The target was a bacterial AlpA family phage regulatory protein: MHSNEVASQATPAAVIPETGLMRIRQILGDKKRQLPAIIPVSMSTWYAGIKDGRYPRPVRLGRGSVAWRAEDIRRLVEQGVAVGGARG

The starting design was an antibody Fv: VH: QVQLVQSGAEVKKPGSSVKVSCKASGGSFYDYPISWVRQAPGQGLEWMGGIMLILGEANYAQKFQGRVTITADESTSTAYMELSSLRSEDTAVYYCARVEFVLSSSSGVMVAILYIWGQGTTVTVSS VL: QSALTQPASVSASPGQSITISCTGTSSDVGNPDGVSWYQQHPGKAPKLLIFDVNARPSGVSHRFSGSKSGNTASLTISGLQAEDEADYYCASTDDDLNAVFGTGTKVTVL

Predicted complex (target, then binder):
């Protein structure tokens, strides 16, 4: 539980909900909006990892929208920080 | 072997829109991004944007933001690029290309390359 | 997102070597993501020649080589042949898959 910032409306630390769906920018972060990454890799690396099975495939929401199950993202983090897609 | 076949040449009036198609065959469509690149007569290559179905994302070069829409229809394995509010300087050959990702042996990062190209679609904008 | 800078043209005789520069910034050419090079003959779609600074796809001649130093990448064509007469473009892709091409270089074989 992240209670040390009860007075803060911003939750700058990346938080994975227990259930539900996450959009790509909740996972990879967004430097423009100062949204911290949960899995700190580039879109190129994320894409390649999905294709080769290192990262979970999204579920489809319709009309071209996709999202990832929160439990799949949590599992990825718990398996020992995603190290797919090294960046030099 | 993957091939990208584009729609035929178009002649358009200023102020109208054009929608170019890019049909993929011989491989998985959903798994690969499609980029769009144009080339005006006597000019260089210019990246316009791309679509990544598996990520639910389309991205656009700043120059075309607001005028270009890139979509795809997975059931027909076809990507589309629509450019609105056409001007004479939009006269160009429009290419689609399939993006591949390769692991750099020197840096260890994944790099994106435009490996498979369509034949190009000539769009002429004249009154 | 300015185009990467290349010389407009380069010419040399058959058998000679030429080098085409591609200058950008630390956020594109200077980025570890690498630089790719494309060859385009008149009336044809571009073809990938070099990726990841100096890697060649299968079927591309060893006469084509690449290098990078700081914010400048280079394509070298050794043993210049008539079929090398074409336009050449460098390109860089960022972390969000946005791309930028160079201004292009016309190579003429004399």
């Amino acid at each position: 539980m992240h209670s040390n910032e009860v007075a803060s409306q911003a939750t700058p630390a990346a938080v994975i909900p227990e259930t539900g769906l996450m959009r790509i920018r909740q996972i990879l972060g967004d430097k423009k909006r100062q949204l911290p990454a949960i899995i700190p890799v580039s879109m190129s690396t994320w894409y390649a990892g999905i294709k080769d099975g290192r990262y979970p495939r999204p579920v489809r929401l319709g009309r071209g929208s996709v999202a990832w199950r929160a439990e799949d993202i949590r599992r990825l983090v718990e398996q020992g920080v995603a190290v797919g897609g090294a960046r030099g | 072997q993957v091939q990208l076949v584009q729609s035929g040449a178009e002649v358009k009036k200023p102020g109208s829109s054009v929608k170019v198609s890019c049909k993929a065959s011989g491989g998985s469509f959903y798994d690969y991004p499609i980029s769009w690149v144009r080339q005006a007569p006597g000019q260089g290559l210019e990246w316009m944007g791309g679509i990544m179905l598996i990520l639910g994302e389309a991205n656009y070069a700043q120059k075309f933001q607001g005028r270009v829409t890139i979509t795809a229809d997975e059931s027909t394995s076809t990507a589309y690029m629509e450019l609105s509010s056409l001007r004479s300087e939009d006269t160009a050959v429009y290419y689609c290309a399939r993006v591949e990702f390769v692991l750099s042996s020197s840096s260890g990062v994944m790099v994106a390359i435009l490996y498979i190209w369509g034949q190009g679609t000539t769009v002429t904008v004249s009154s | 997102q300015s185009a990467l800078t290349q010389p407009a043209s380069v010419s040399a005789s058959p058998g000679q070597s030429i080098t085409i520069s591609c200058t950008g910034t630390s956020s594109d050419v200077g980025n570890p993501d690498g630089v790719s090079w494309y060859q385009q003959h008149p009336g044809k779609a571009p073809k990938l020649l070099i990726f990841d600074v100096n890697a060649r796809p299968s079927g591309v001649s060893h006469r084509f080589s690449g290098s990078k130093s700081g914010n400048t990448a280079s394509l070298t064509i050794s043993g210049l042949q008539a079929e090398d007469e074409a336009d050449y473009y460098c390109a860089s892709t960022d972390d969000d898959l946005n791309a930028v091409f160079g201004t292009g270089t016309k190579v003429t074989v004399l």

Below, H: and L: mark the antibody's heavy and light chains, each numbered sequentially, and unprefixed residues belong to the target. The site centered on a helix running from M43 to K51, with I24, S42, R57, P58, R60, V66 and W68 around it. All three heavy-chain CDR loops met at Y47, while CDR-L3 lay against the start of the helix. All structures and binding effects described here were computed, and would need to be confirmed by experiment. Each mutant was compared with the reference, the best design up to that point.

The first mutant combined H:I54L in CDR-H2 with H:F101Y in CDR-H3. The isoleucine had rested against Y47, I50 and P58, and the phenylalanine against S44, Y47 and A48. The pair was predicted to be tolerated, with no gain, so the starting design remained the reference. Both new residues still touched Y47, though H:L54 no longer reached P58 and H:Y101 lost A48.

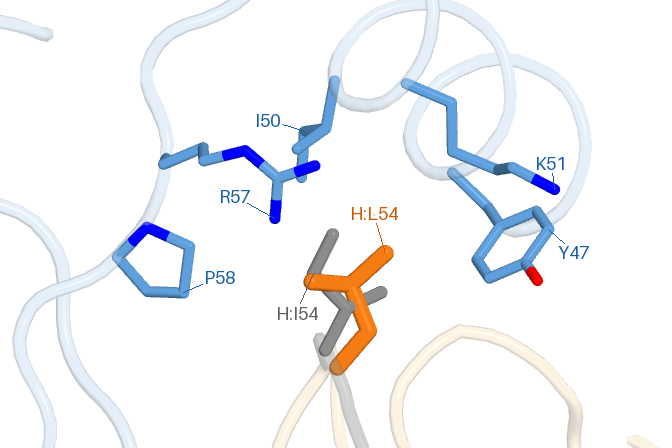
H:I54L beside Y47, I50 and P58, with the old side chain gray, the new one orange and target residues blue. The close-ups each come from a single predicted structure, whose polar contacts are dashed; the description keeps to bonds found in a majority of the models.

L:D95F replaced a CDR-L3 aspartate that touched S42 and formed a backbone-to-backbone hydrogen bond with M43. It was computed to be unfavorable. The mutant could not be placed reliably on the target, but a short polar side chain may suit the start of a helix better than an aromatic ring.

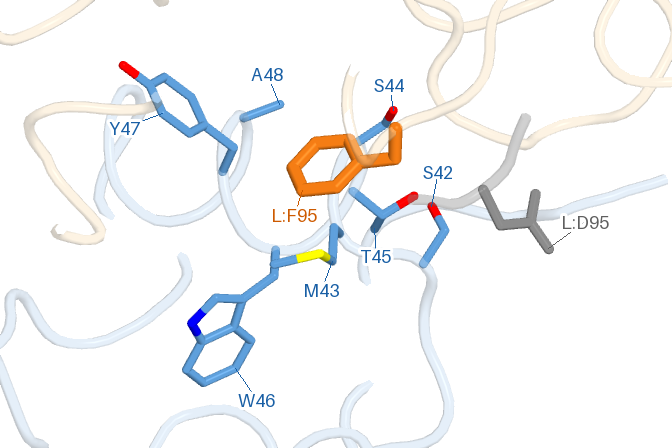
L:D95F laid onto the reference pose, near S42, M43 and S44.

H:D31R and H:E57D came together. H:D31, in CDR-H1, had formed a salt bridge with R57, touched K51 and hydrogen-bonded to Y47 through its backbone, while H:E57 leaned on I24 and M43. This combination was predicted to destabilize the complex. No dependable structure emerged. An arginine facing K51 and R57 would plausibly be repelled, although the shorter H:D57 could also have contributed.

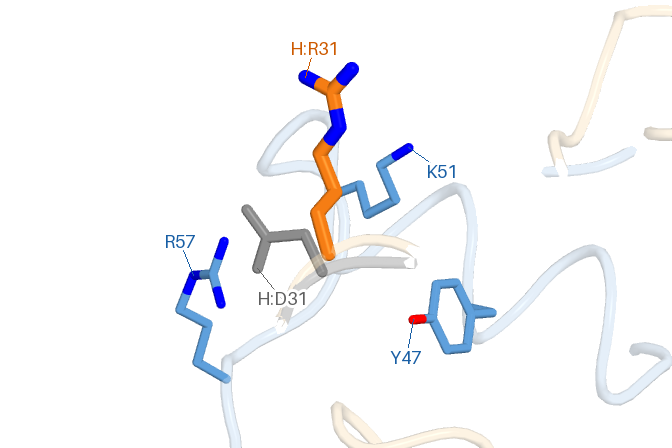
H:D31R superimposed on the reference pose, with Y47, K51 and R57.

The next mutant paired H:M52I, at a methionine lying against Y47, with L:L97F, at a leucine touching S44. It was predicted to be advantageous and became the reference. H:I52 kept the Y47 contact, while L:F97 spread across M43, S44 and Y47. Nearby, L:D95 gained hydrogen bonds to S44 and H:L55 reached I24, although some contacts lapsed, including the hydrogen bond from H:Y32 to Y47. Broader coverage of the helix was a likely benefit, but this mutant alone could not separate the two mutations.

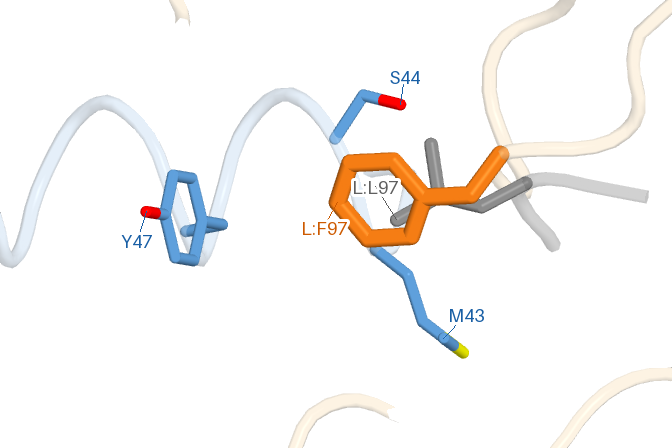
L:L97F with M43, S44 and Y47.

H:L55G removed a CDR-H2 side chain nestled among I24, Y47 and W68. The prediction was that this would be severely damaging. The binding geometry was left uncertain, but glycine would be expected to leave that hydrophobic patch uncovered and make the loop more flexible.

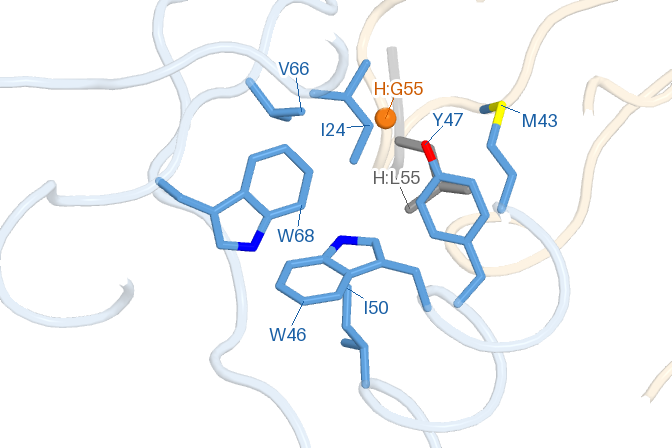
H:L55G amid I24, M43, Y47 and W68.

L:D95V was tried with H:L53H. The aspartate by then touched S42 and hydrogen-bonded to S44, whereas the leucine only grazed G64 and V66. Together the mutations were computed to be unfavorable, and they gave no trustworthy pose. A branched, nonpolar valine may have fitted poorly at the start of the helix, though the histidine's share was unknown.

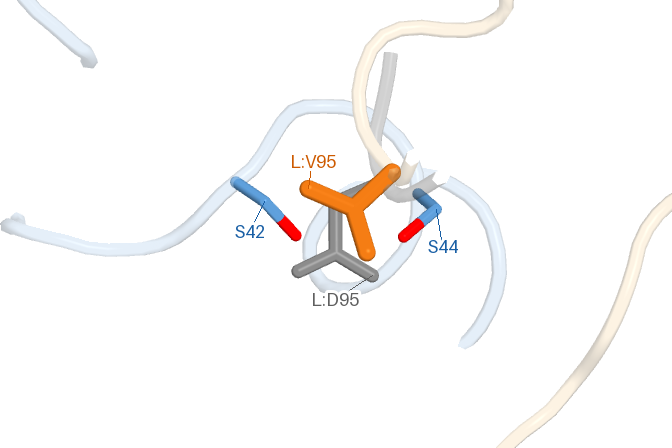
L:D95V next to S42 and S44.

Another pair was H:Y30K and L:D96F. The tyrosine had lain against R60 and V66, and the aspartate had only brushed M43. This mutant was predicted to destabilize the complex greatly. With no reliable structure, one possible explanation was that lysine replaced a broad ring with a positive charge beside R60. The light-chain mutation may have added to the cost.

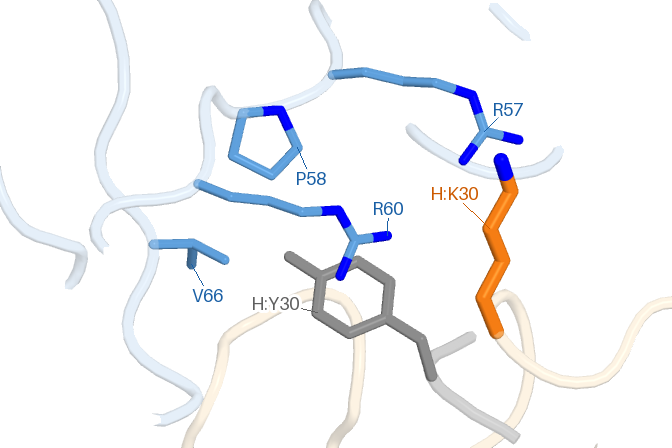
H:Y30K near R57, P58, R60 and V66.

H:D31T altered only the aspartate that, in this reference, formed salt bridges with K51 and R57 and a backbone hydrogen bond to Y47. It was computed to be highly unfavorable. The new contacts could not be established, but threonine is small and neutral, which suggested that losing the negative charge was costly even without introducing a positive one.

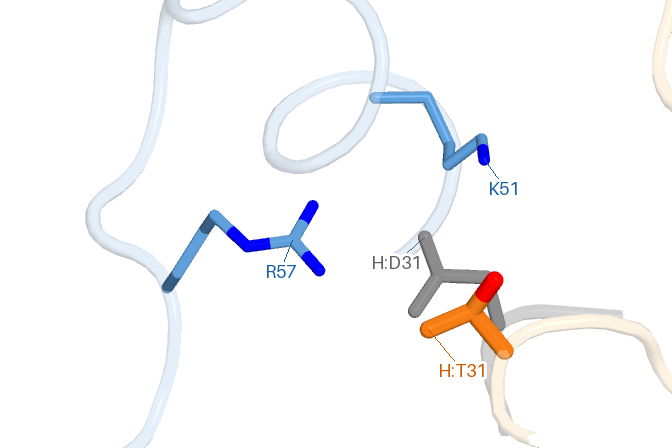
H:D31T overlaid on the reference pose, with K51 and R57.

H:I54L was then made alone, where isoleucine contacted Y47 and P58. It was predicted to be tolerated, leaving the reference unchanged. Leucine met the same residues, so the branching of this hydrophobic side chain seemed to matter little.

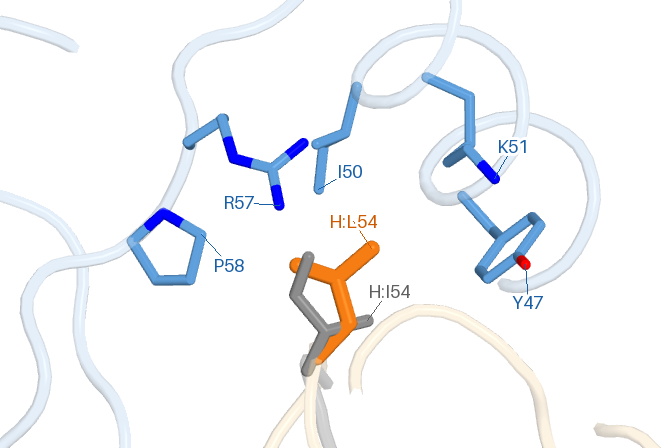
H:I54L with Y47, I50 and P58.

In CDR-H3, H:M110W replaced a methionine that only skimmed A48. The mutation was predicted to stabilize the complex and was carried forward. Tryptophan settled against A48, probably because its large, rigid ring could cover a surface that the flexible methionine had hardly reached. A small alanine on a helix often leaves room for a bulky partner.

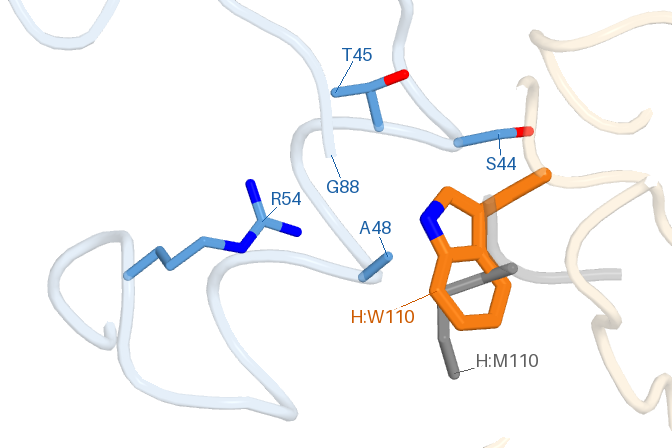
H:M110W alongside S44, T45 and A48.

L:D95F was repeated in this new background, where the aspartate still touched S42 and hydrogen-bonded to S44. Once more it was computed to be unfavorable. Phenylalanine preserved those interactions, and H:F101 even regained S44, so the contacts did not explain the result. One possibility was that aspartate's charge complemented the partial positive charge at the helix's amino end.

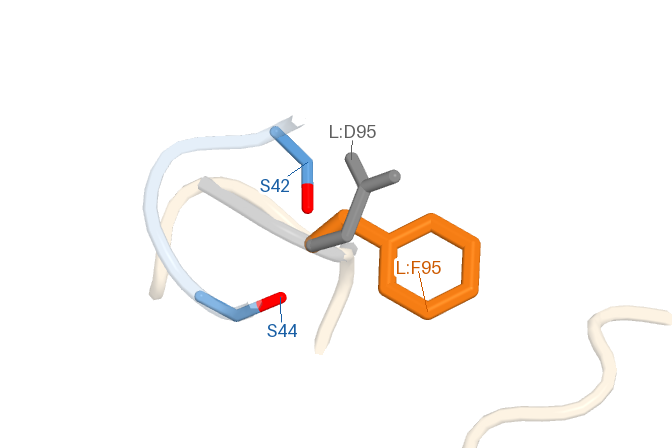
L:D95F beside S42 and S44.

L:D95Y changed the same aspartate, this time together with H:G56D, at a glycine in glancing contact with G64 and V66. The combination was predicted to be very damaging, and its placement on the target was unresolved. Tyrosine may have shared phenylalanine's drawback, while a charged side chain at H:56 might have been awkward to accommodate beside V66.

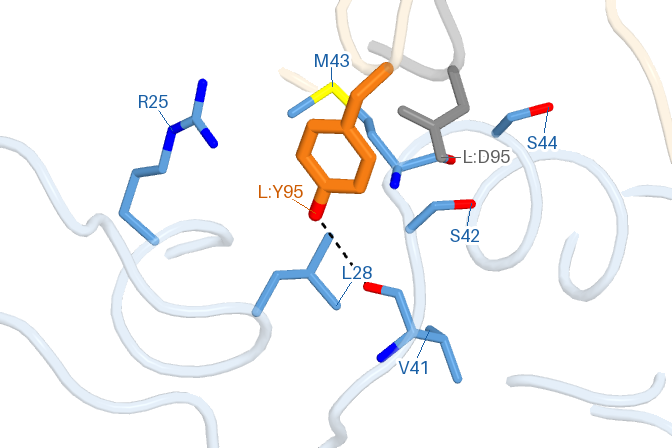
L:D95Y with R25, S42, M43 and S44.

H:Y30N and H:I52Y removed one aromatic ring and introduced another. The tyrosine had rested on R60 and the isoleucine on Y47. This mutant was computed to be strongly unfavorable. No convincing pose was found; asparagine may have been too small to cover R60, the new tyrosine may have crowded Y47, or both.

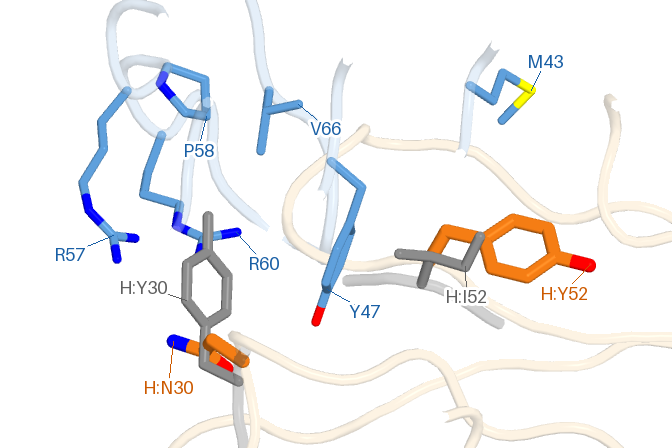
H:Y30N and H:I52Y near M43, Y47 and R60.

L:F97L restored the original leucine in place of the ring spanning M43, S44 and Y47, while keeping H:I52. The reversion was predicted to destabilize the complex. Leucine reached only S44, H:L55 lost touch with Y47, and the hydrogen bonds of L:D95 rearranged. This isolated a contribution from L:F97, probably through its wider coverage of the helix, but left the value of H:M52I open.

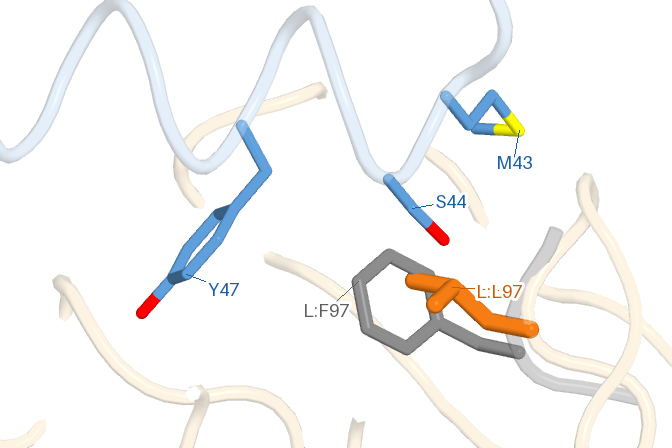
L:F97L against M43, S44 and Y47.

H:F101V shortened a CDR-H3 side chain that by then lay against Y47 alone. It was predicted to be highly advantageous, and this mutant became the reference. Valine held on to Y47, while H:W110 gained a backbone hydrogen bond to S44 and contact with T45, and H:I54 regained I50. Since the gains appeared at other residues, removing the ring probably let the surrounding loops sit closer to the helix.

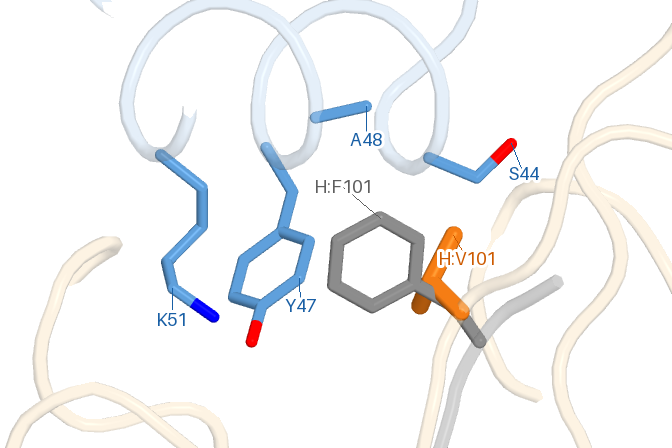
H:F101V with S44, Y47, A48 and K51.

H:D31N exchanged an acid for its amide at the residue that paired with R57, touched K51 and hydrogen-bonded to Y47. It was predicted to be severely damaging. Although no reliable structure resulted, asparagine is nearly the same shape as aspartate, making this the clearest sign that the position needed its negative charge.

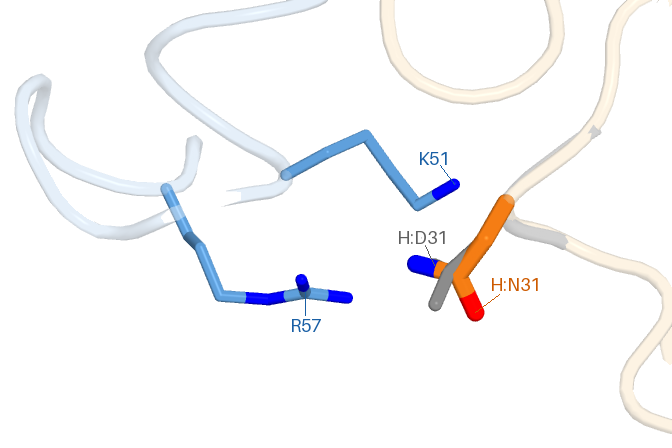
H:D31N placed on the reference pose, beside K51 and R57.

H:V109E put a charge at a CDR-H3 position with no consistent target contact. It was predicted to be tolerated but brought no advantage and was not kept. Glutamate only brushed T45 and presumably remained mostly in solvent.

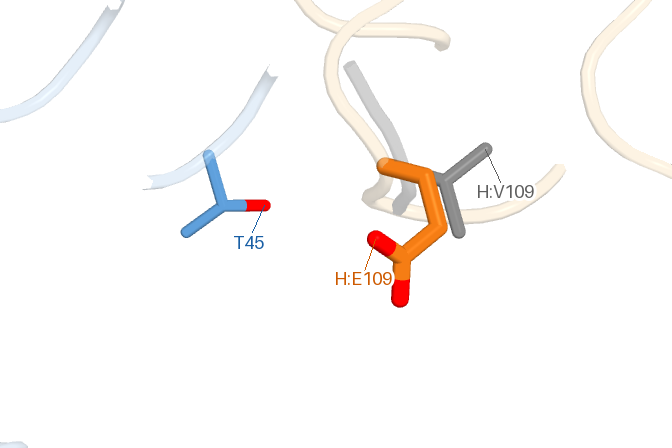
H:V109E near T45.

H:P33A was combined with H:G56V. The proline had pressed against Y47, and the glycine had lightly touched G64 and V66. The pair was computed to be very unfavorable. Alanine kept the Y47 contact and added a backbone hydrogen bond, and valine made fuller contact with G64 and V66. Elsewhere, however, H:L55 traded Y47 for W46, H:D31 lost K51, H:W110 lost its hydrogen bond to S44, and H:R98 came close to the similarly charged K51. The local gains seemed to have come at the price of a shifted interface, for which neither mutation could be singled out.

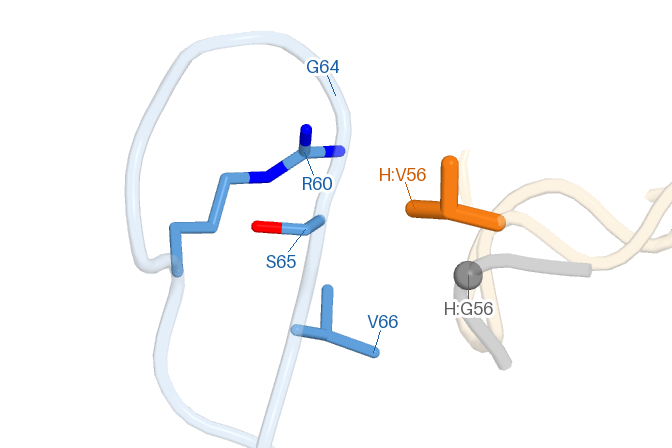
H:G56V with R60, G64, S65 and V66.

The best design carried H:M52I, H:F101V, H:M110W and L:L97F, and was computed to be far more favorable than the start: VH: QVQLVQSGAEVKKPGSSVKVSCKASGGSFYDYPISWVRQAPGQGLEWMGGIILILGEANYAQKFQGRVTITADESTSTAYMELSSLRSEDTAVYYCARVEVVLSSSSGVWVAILYIWGQGTTVTVSS VL: QSALTQPASVSASPGQSITISCTGTSSDVGNPDGVSWYQQHPGKAPKLLIFDVNARPSGVSHRFSGSKSGNTASLTISGLQAEDEADYYCASTDDDFNAVFGTGTKVTVL

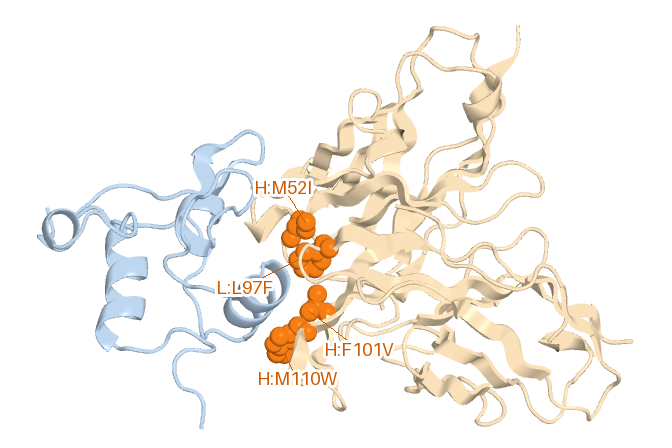
The whole final complex, with the target pale blue, the binder pale orange and side chains that differ from the start as orange spheres.

Overall, the predictions favored a binder that surrounded Y47 with compact hydrophobic side chains: H:P33, H:I52, isoleucine or leucine at H:54, H:L55 and H:V101. The leucine at H:55 also covered I24, M43 and W68, and valine was much preferred to phenylalanine at H:101. Large rings were favored where they could lie along the helix, with L:F97 over M43, S44 and Y47, and H:W110 over S44, T45 and A48. Around this core, the predictions favored aspartate at H:31, facing K51 and R57, and at L:95, beside S42 and S44. H:Y30 and the framework residue H:E74 engaged R60, and H:E57 met I24 and M43, though none of these was tested alone.

The predictions argued against neutralizing H:31, stripping the side chain from H:55, or putting a hydrophobic residue at L:95. On the weaker evidence of paired mutations, they also discouraged replacing H:Y30 or adding a side chain at H:56. Extra contact was not enough in itself, and appeared to help only when the rest of the interface stayed well seated on the helix.